The binder covers a patch of helix and loop on a DUF551 domain-containing protein from Burkholderia, a surface where aromatic and aliphatic side chains lie among charged and polar ones. The binder is a 90-residue minibinder that meets this patch with its first and second helices. All structures and changes in binding described here come from computation, and none has been measured.

Target sequence: MRTERELFEQWWFRDTPSEYRADVVNQVRDQDGYVRGTRVAAAWDGWQGARKSQNWIRTSQHCPTRLDADQALNVLAWTHGGFAVVARFDDVANAQSGYTHWIPLPSAPEN

Starting binder sequence: SDDLSDEERVEIAADKLFDLVDAARRTNDTDPAAIDRVKEIIARFLEHLFERGGLPHPERKLAKMREQDLDGAERALEDILILLREQLRQ

Backbone model:
């Protein structure tokens, strides 16, 4: 299972050659964050802020129910691959389905 | 497949390279072995960028960077990046 930190690092260092990516990451990590004043530290703060502003709900904390889903039984789900998809609430509630977070879908636009 | 130009790779990589310098400076880097490790990681990253651009390694400039303290290594990194950008334009 991939942590939020691991997902962020996969994204931020995607351009770093794999041969020494671990060395690069290890040089900038500090405890549960990154060395203060680095660009990666600022990017991590932005990553976490963007996640908070979307009010994503971790499946490990709270699974969606039918009441959270739209009429097609869907929610917006975040995959281990680092992107969002529309998925059935019961698939998202299944721990083996590869979803880490979810939110209700936005209401349909007004006419 | 990877659609980034060599010039784009250099600019994205520069952020990581200067982060390595900045992190070493902030962790109270008085250990010569730790500084040498950081300089070696930077040198390997730079060699990769030159190879990807089809360019020979700038061996003299890399050797000079390895001889410097951290501040001197940062200046050498800046100079090597300038060289890389100029050579990629040609």
């Amino acid at each position: 299972m991939r942590t939020e930190r691991e997902l962020f690092e996969q994204w931020w260092f995607r351009d770093t050659p794999s041969e020494y990516r671990a060395d690069v990451v290890n040089q900038v990590r500090d405890q549960d964050g990154y060395v203060r004043g680095t660009r990666v530290a600022a990017a991590w703060d932005g990553w976490q802020g963007a996640r908070k502003s979307q009010n994503w709900i971790r499946t490990s904390q709270h699974c969606p129910t039918r009441l959270d889903a739209d009429q097609a039984l869907n929610v917006l789900a975040w995959t281990h691959g680092g992107f969002a998809v529309v998925a059935r609430f019961d698939d998202v509630a299944n721990a083996q389905s590869g979803y880490t977070h979810w939110i209700p879908l936005p209401s349909a636009p007004e006419n | 497949s990877d659609d980034l130009s060599d010039e784009e790779r250099v600019e994205i990589a520069a952020d990581k390279l200067f982060d390595l310098v900045d992190a070493a400076r902030r962790t109270n880097d008085t250990d010569p072995a730790a500084i040498d490790r950081v300089k070696e990681i930077i040198a390997r990253f730079l060699e990769h960028l030159f190879e990807r651009g089809g360019l020979p390694h700038p061996e003299r400039k890399l050797a000079k960077m390895r001889e410097q303290d951290l501040d001197g290594a940062e200046r050498a990194l800046e100079d090597i990046l300038i060289l890389l950008r100029e050579q990629l334009r040609q």

In the starting model, the first helix of the binder runs from target W12, F13 and D15, past V24, Q27 and V28, to the stretch between V35 and V40. The second helix lies against target T16, P17, Y20, D23 and Q27. Each round makes one replacement in the parent sequence, meaning the best design so far, and is judged against it. Replacements always refer to the binder.

The first round makes the replacement D19→Y in the first helix, and the variant underperforms in silico by a wide margin. The original aspartate rests against target T38 and R39, forms a salt bridge with R39, and hydrogen bonds to the backbone of R39 and V40. With tyrosine, no reliable complex is predicted. A large neutral ring cannot reproduce that combination of charge pairing and short hydrogen bonds, which probably accounts for the loss.

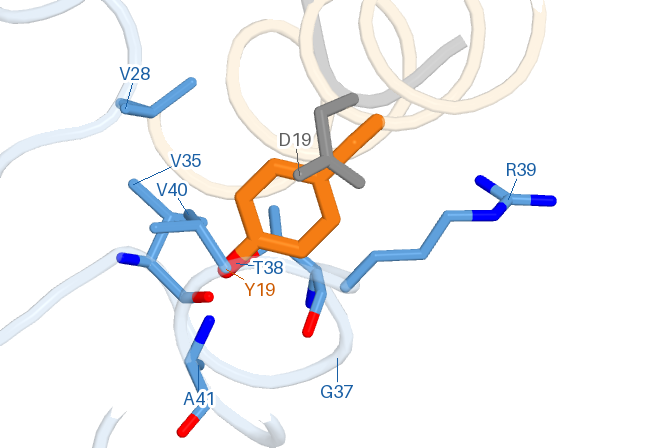
D19→Y laid onto the parent's pose near target T38, R39 and V40, with the old side chain in gray, the new one in orange and target residues in blue. In every panel, a dashed line is a polar contact in that particular model; the text follows the consensus of the predictions, so the two can differ.

A13→Y, nearer the start of the same helix, is predicted to be harmful. The alanine only grazes target D15, and the tyrosine variant has no dependable placement on the target. There may be too little room for a ring beside this target loop, although so faint an original contact leaves the cause uncertain.

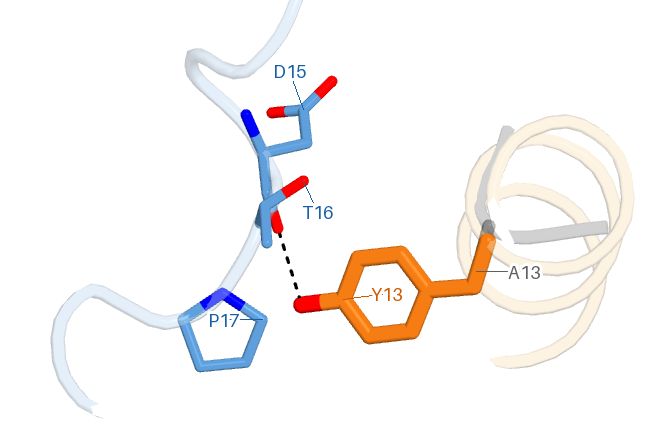
A13→Y beside target D15, T16 and P17.

Round three tries D15→Q, which is predicted to be harmless but brings no gain. The binder's aspartate lies against target R39 and pairs with its charge, whereas glutamine keeps the contact without the salt bridge. The bridge from binder K16 to target D15 also disappears. Neither charge pair seems essential in this setting, and the parent sequence is retained.

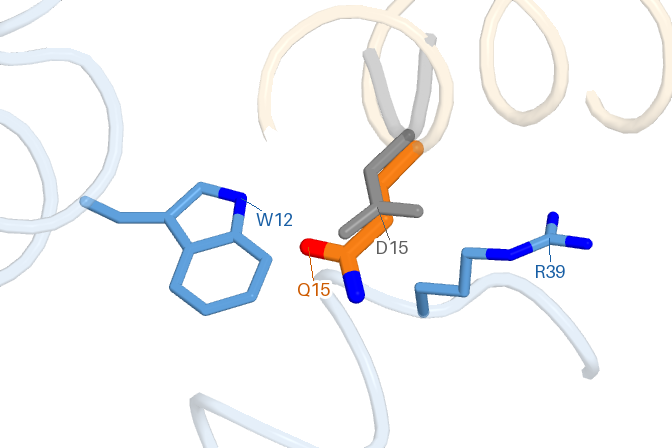
D15→Q with target W12 and R39.

With R26→V, farther along the first helix, the design outperforms its parent in silico. Arginine touches target V35 and R36 and hydrogen bonds to the backbone of R36. Valine keeps only the V35 contact, while the neighboring binder T27 now reaches V35 too, and binder K16 loses its salt bridge to target D15. A compact nonpolar group may suit V35 better than a long, flexible chain that also brings positive charge close to R36. The variant becomes the parent sequence.

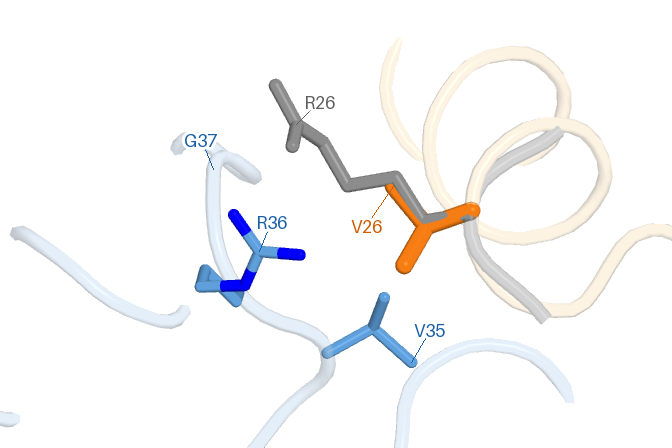
R26→V next to target V35, R36 and G37.

The next replacement, R9→M, underperforms in silico. In the current parent, this first-helix arginine forms a salt bridge with target D15. Methionine still touches that aspartate but offers it no charge, and although binder K16 regains its own bridge to the same residue, the design does not recover. The likely reading is that an acidic side chain is better served here by a basic partner than by a nonpolar one.

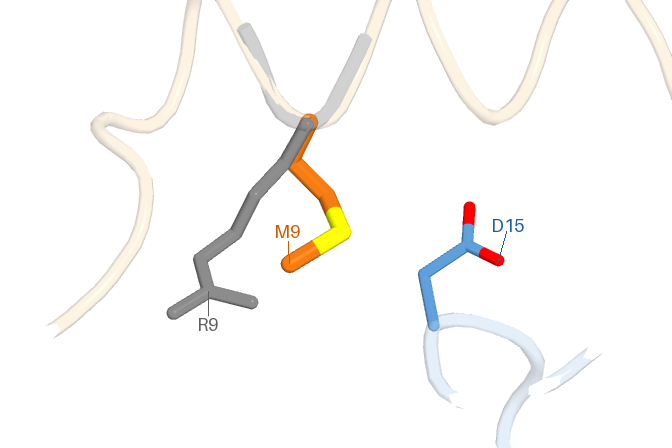
R9→M and target D15.

In round six, D19→F is predicted to be very harmful. The aspartate's salt bridge to target R39 and its hydrogen bonds to the backbone of R39 and V40 are beyond the chemistry of phenylalanine, and the modelled binder finds no convincing pose. Two aromatic residues have now given the same result, suggesting that the site needs a small, charged hydrogen bond acceptor, though they do not separate the cost of added bulk from that of lost charge.

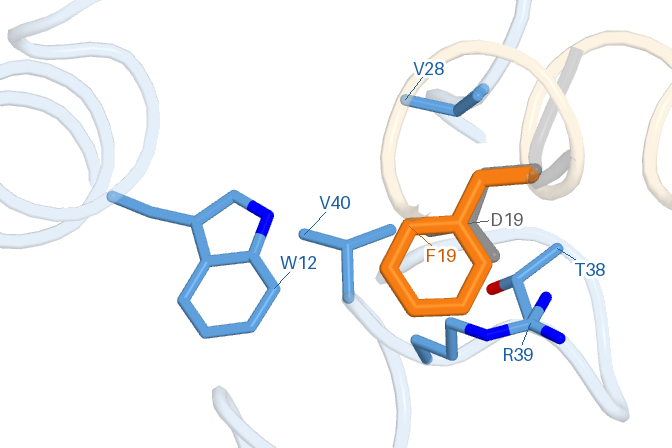
D19→F superimposed on the parent's pose, with target W12, V28, T38, R39 and V40.

I41→D, in the second helix, underperforms severely in silico. Isoleucine lies against target D23 and Q27, and with aspartate the complex can no longer be modelled with confidence. Polar residues like these two still have carbon stems on which a hydrophobic group can rest. Aspartate removes most of that packing surface and would put a negative charge near target D23, and either effect could be responsible.

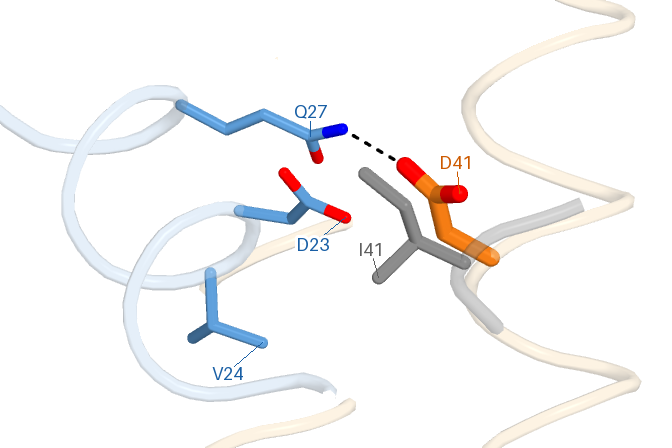
I41→D facing target D23, V24 and Q27.

One helical turn away, R44→F is predicted to be harmful. In the parent, the arginine both leans on target Y20 and makes a salt bridge with target D23. Phenylalanine preserves the Y20 contact alone. Pairing one aromatic ring with another apparently does not make up for a side chain that can lie along the tyrosine and also reach an acid.

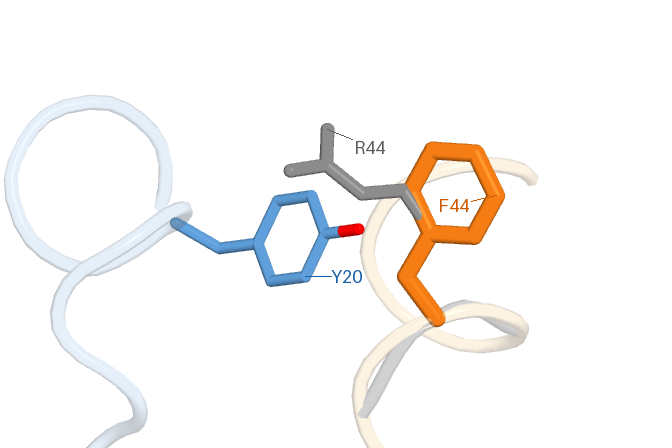
R44→F beside target Y20, with the old binder laid onto the new pose.

Round nine introduces A23→P, and the variant falls far short of its parent in silico. The alanine sits within the first helix, its methyl group against target V28 and V35, while the proline variant yields no trustworthy complex. Proline lacks the amide hydrogen that continues a helix's hydrogen bonding, and its ring crowds the preceding turn. It may therefore distort the helix just where it passes close to the two valines.

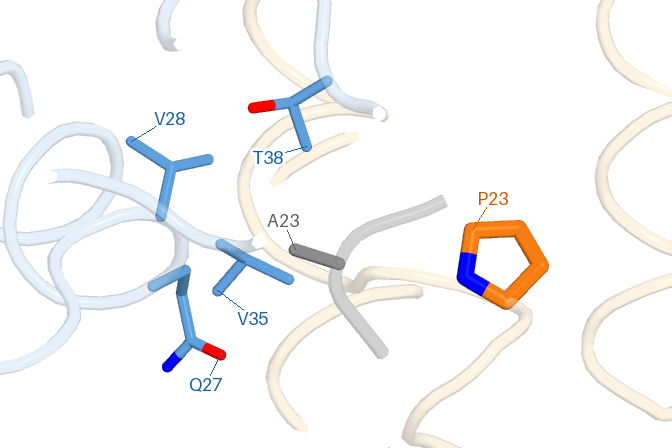
A23→P placed on the parent's pose among target Q27, V28, V35 and T38.

R44→W is predicted to do substantial harm. The arginine's contacts with target Y20 and D23 give way to a model in which the binder's position is uncertain. Like phenylalanine, tryptophan cannot form the salt bridge, and its larger ring system may be harder to fit beside Y20, which would explain the steeper decline.

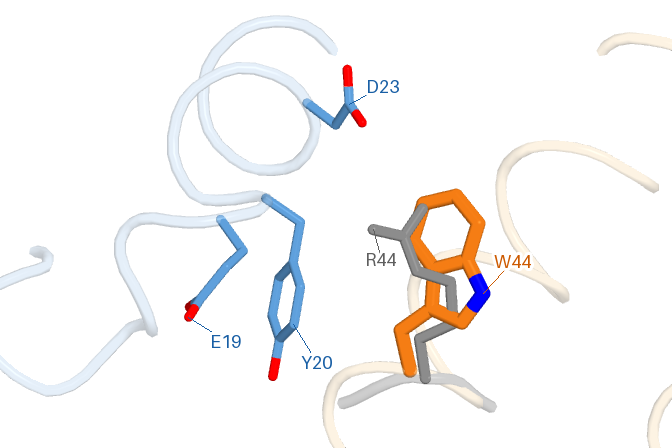
R44→W near target E19, Y20 and D23.

Round eleven tests V26→L, which underperforms the valine-bearing parent in silico. Both side chains touch target V35, so the contacts do not explain the difference. Taken with the earlier replacement of arginine, the result suggests that a short side chain fits best here and that hydrophobicity alone is not enough. Valine stays.

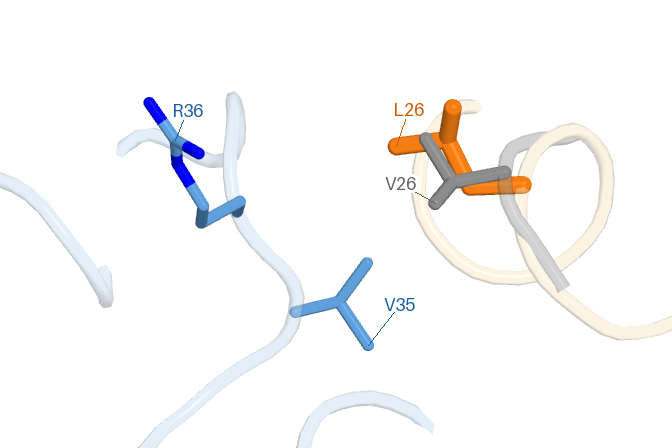
V26→L alongside target V35 and R36.

For A23→W, the predicted effect is strongly harmful. Where alanine nestles against target V28 and V35, tryptophan leaves the binder without a credible docked arrangement. The largest side chain probably cannot enter a space that a methyl group fills. Together with the proline result, this points to a position that needs to be both small and compatible with a regular helix.

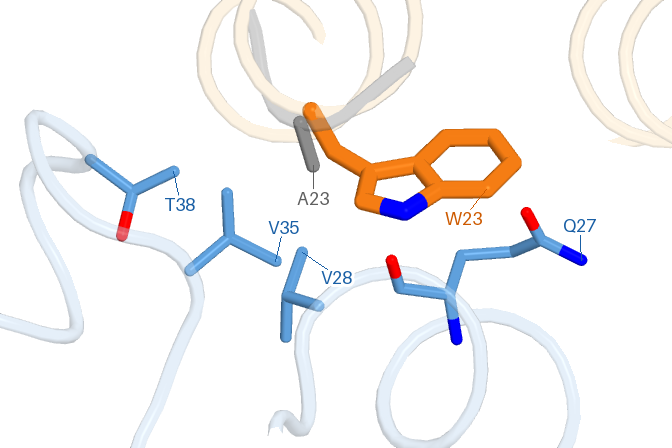
A23→W overlaid on the parent's pose, with target Q27, V28, V35 and T38.

In the second helix, F45→R also underperforms heavily in silico. The phenylalanine ring spans target T16, P17 and Y20, and no well-defined interface is predicted once arginine takes its place. Proline and tyrosine make good partners for a flat aromatic face. A flexible, charged side chain presumably covers them poorly and is costly to draw out of water.

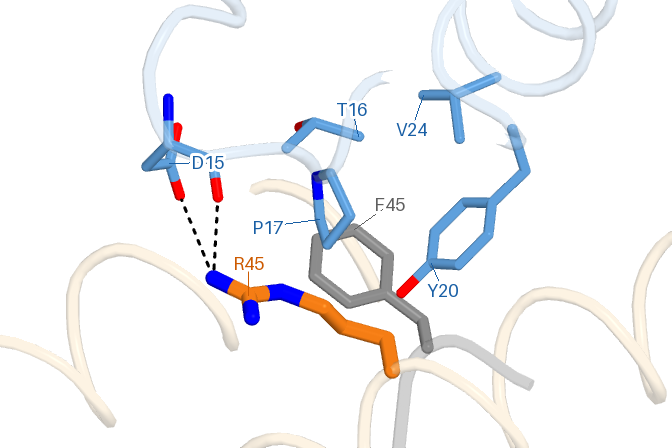
F45→R with target D15, T16, P17, Y20 and V24.

Round fourteen makes the replacement I41→M, and it is predicted to be harmful. Methionine keeps the isoleucine's contacts with target D23 and Q27 and adds V24, while binder V38 comes to touch Q27. The interface thus broadens with no predicted benefit. The contacts offer no reason for the decline, though holding a flexible methionine in place may cost more than its extra reach returns.

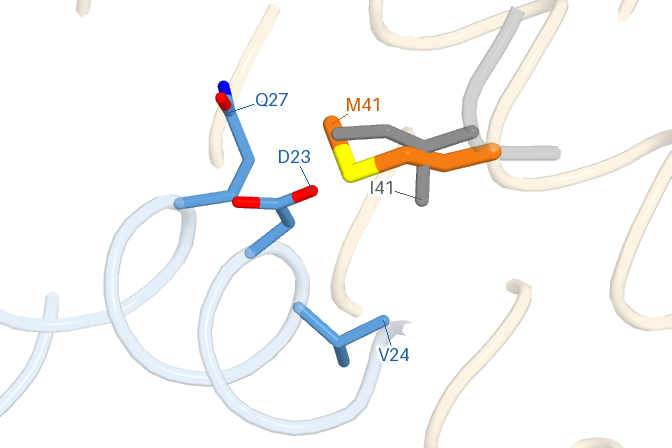
I41→M against target D23, V24 and Q27.

At the same position, I41→L outperforms the parent in silico. Leucine meets target D23 and Q27 just as isoleucine does, so any advantage must lie in something subtler than its partners. Leucine branches farther from the backbone and generally favors helices more, which may improve the fit or steady the second helix. The series suggests a preference for a branched hydrophobic side chain of the right shape over a charged or linear one. L41 joins V26 in the parent sequence.

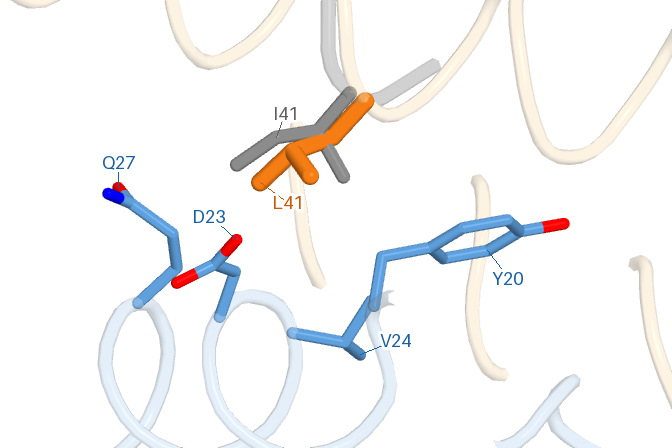
I41→L among target Y20, D23, V24 and Q27.

I12→L, in the first helix, is predicted to be helpful. In this parent the isoleucine makes only marginal contact with target D15, whereas leucine settles against it. Binder A13 also gains a backbone hydrogen bond to that aspartate, and binder K16 restores its salt bridge to it. The change in branching plausibly lets this part of the helix sit more snugly on the target loop, with the neighbors sharing the benefit. The replacement is carried forward.

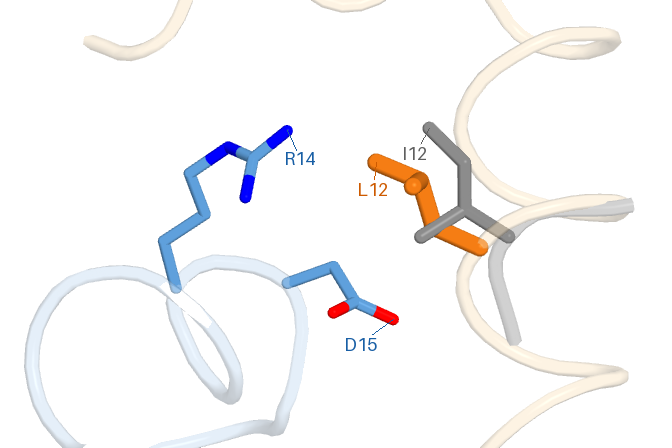
I12→L next to target R14 and D15.

Round seventeen tries L4→F in the loop ahead of the first helix, and the variant performs about as well as its parent in silico. Leucine just brushes target D15, while phenylalanine lies against both R14 and D15. Added contact at this charged, probably exposed margin seems to be worth little, and the replacement is not kept.

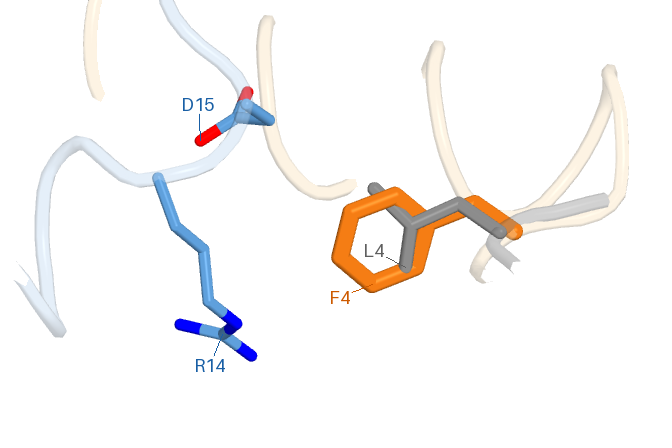
L4→F by target R14 and D15.

F45→Y is predicted to be harmless, with no clear advantage. Tyrosine retains the ring's contacts with target T16, P17 and Y20 and adds hydrogen bonds to target D15 and to the backbone of D15 and T16. Meanwhile, the backbone hydrogen bonds from binder A13 to target D15 and from binder R44 to target Y20 are lost. The gains and losses may cancel, and in view of the arginine result, the ring appears to be what matters. The parent keeps phenylalanine.

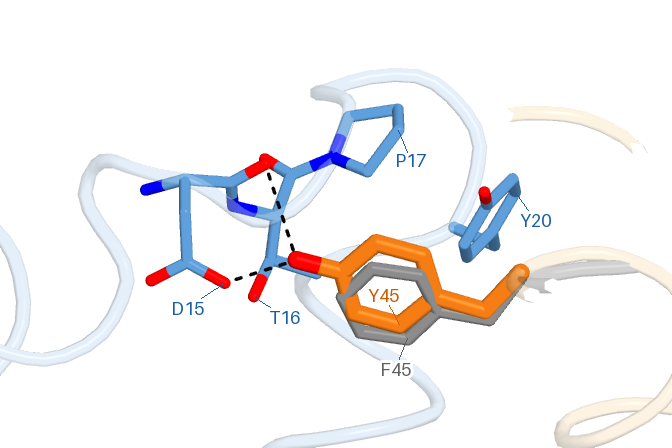
F45→Y with target D15, T16, P17 and Y20.

The best design overall carries R26→V, I41→L and I12→L. It outperforms the starting binder in silico by a large margin, and its interface is predicted with confidence.

Final binder sequence: SDDLSDEERVELAADKLFDLVDAARVTNDTDPAAIDRVKELIARFLEHLFERGGLPHPERKLAKMREQDLDGAERALEDILILLREQLRQ

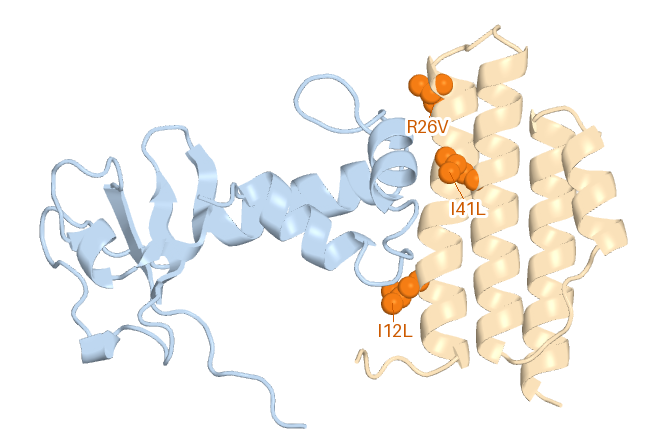
The whole final complex, with the target in pale blue, the binder in pale orange and the side chains that differ from the start as orange spheres.

For this target, the predictions favor an aspartate at binder position 19 to engage target R39 and the backbone of R39 and V40, and an aromatic ring, phenylalanine or tyrosine, at 45 to cover target T16, P17 and Y20. They favor alanine at 23 against the target's V28 and V35, compact valine at 26 against V35, and leucine at 41 against target D23. Arginine is preferred to an aromatic residue at 44, beside target Y20. Around target D15, the favored binder residues are arginine at 9, leucine at 12 and alanine at 13. Binder K16, L20, D22, T27 and H48 also contact the target in the final model, but their preferences are untested, while positions 4 and 15 tolerate the replacements tried.

The predictions argue against large rings at binder positions 13, 19, 23 and 44, proline at 23, a longer side chain at 26, aspartate or methionine at 41, and arginine at 45. Extra contacts alone bring no dependable benefit, and the predicted gains come from modest aliphatic side chains that appear to fit the surface already covered.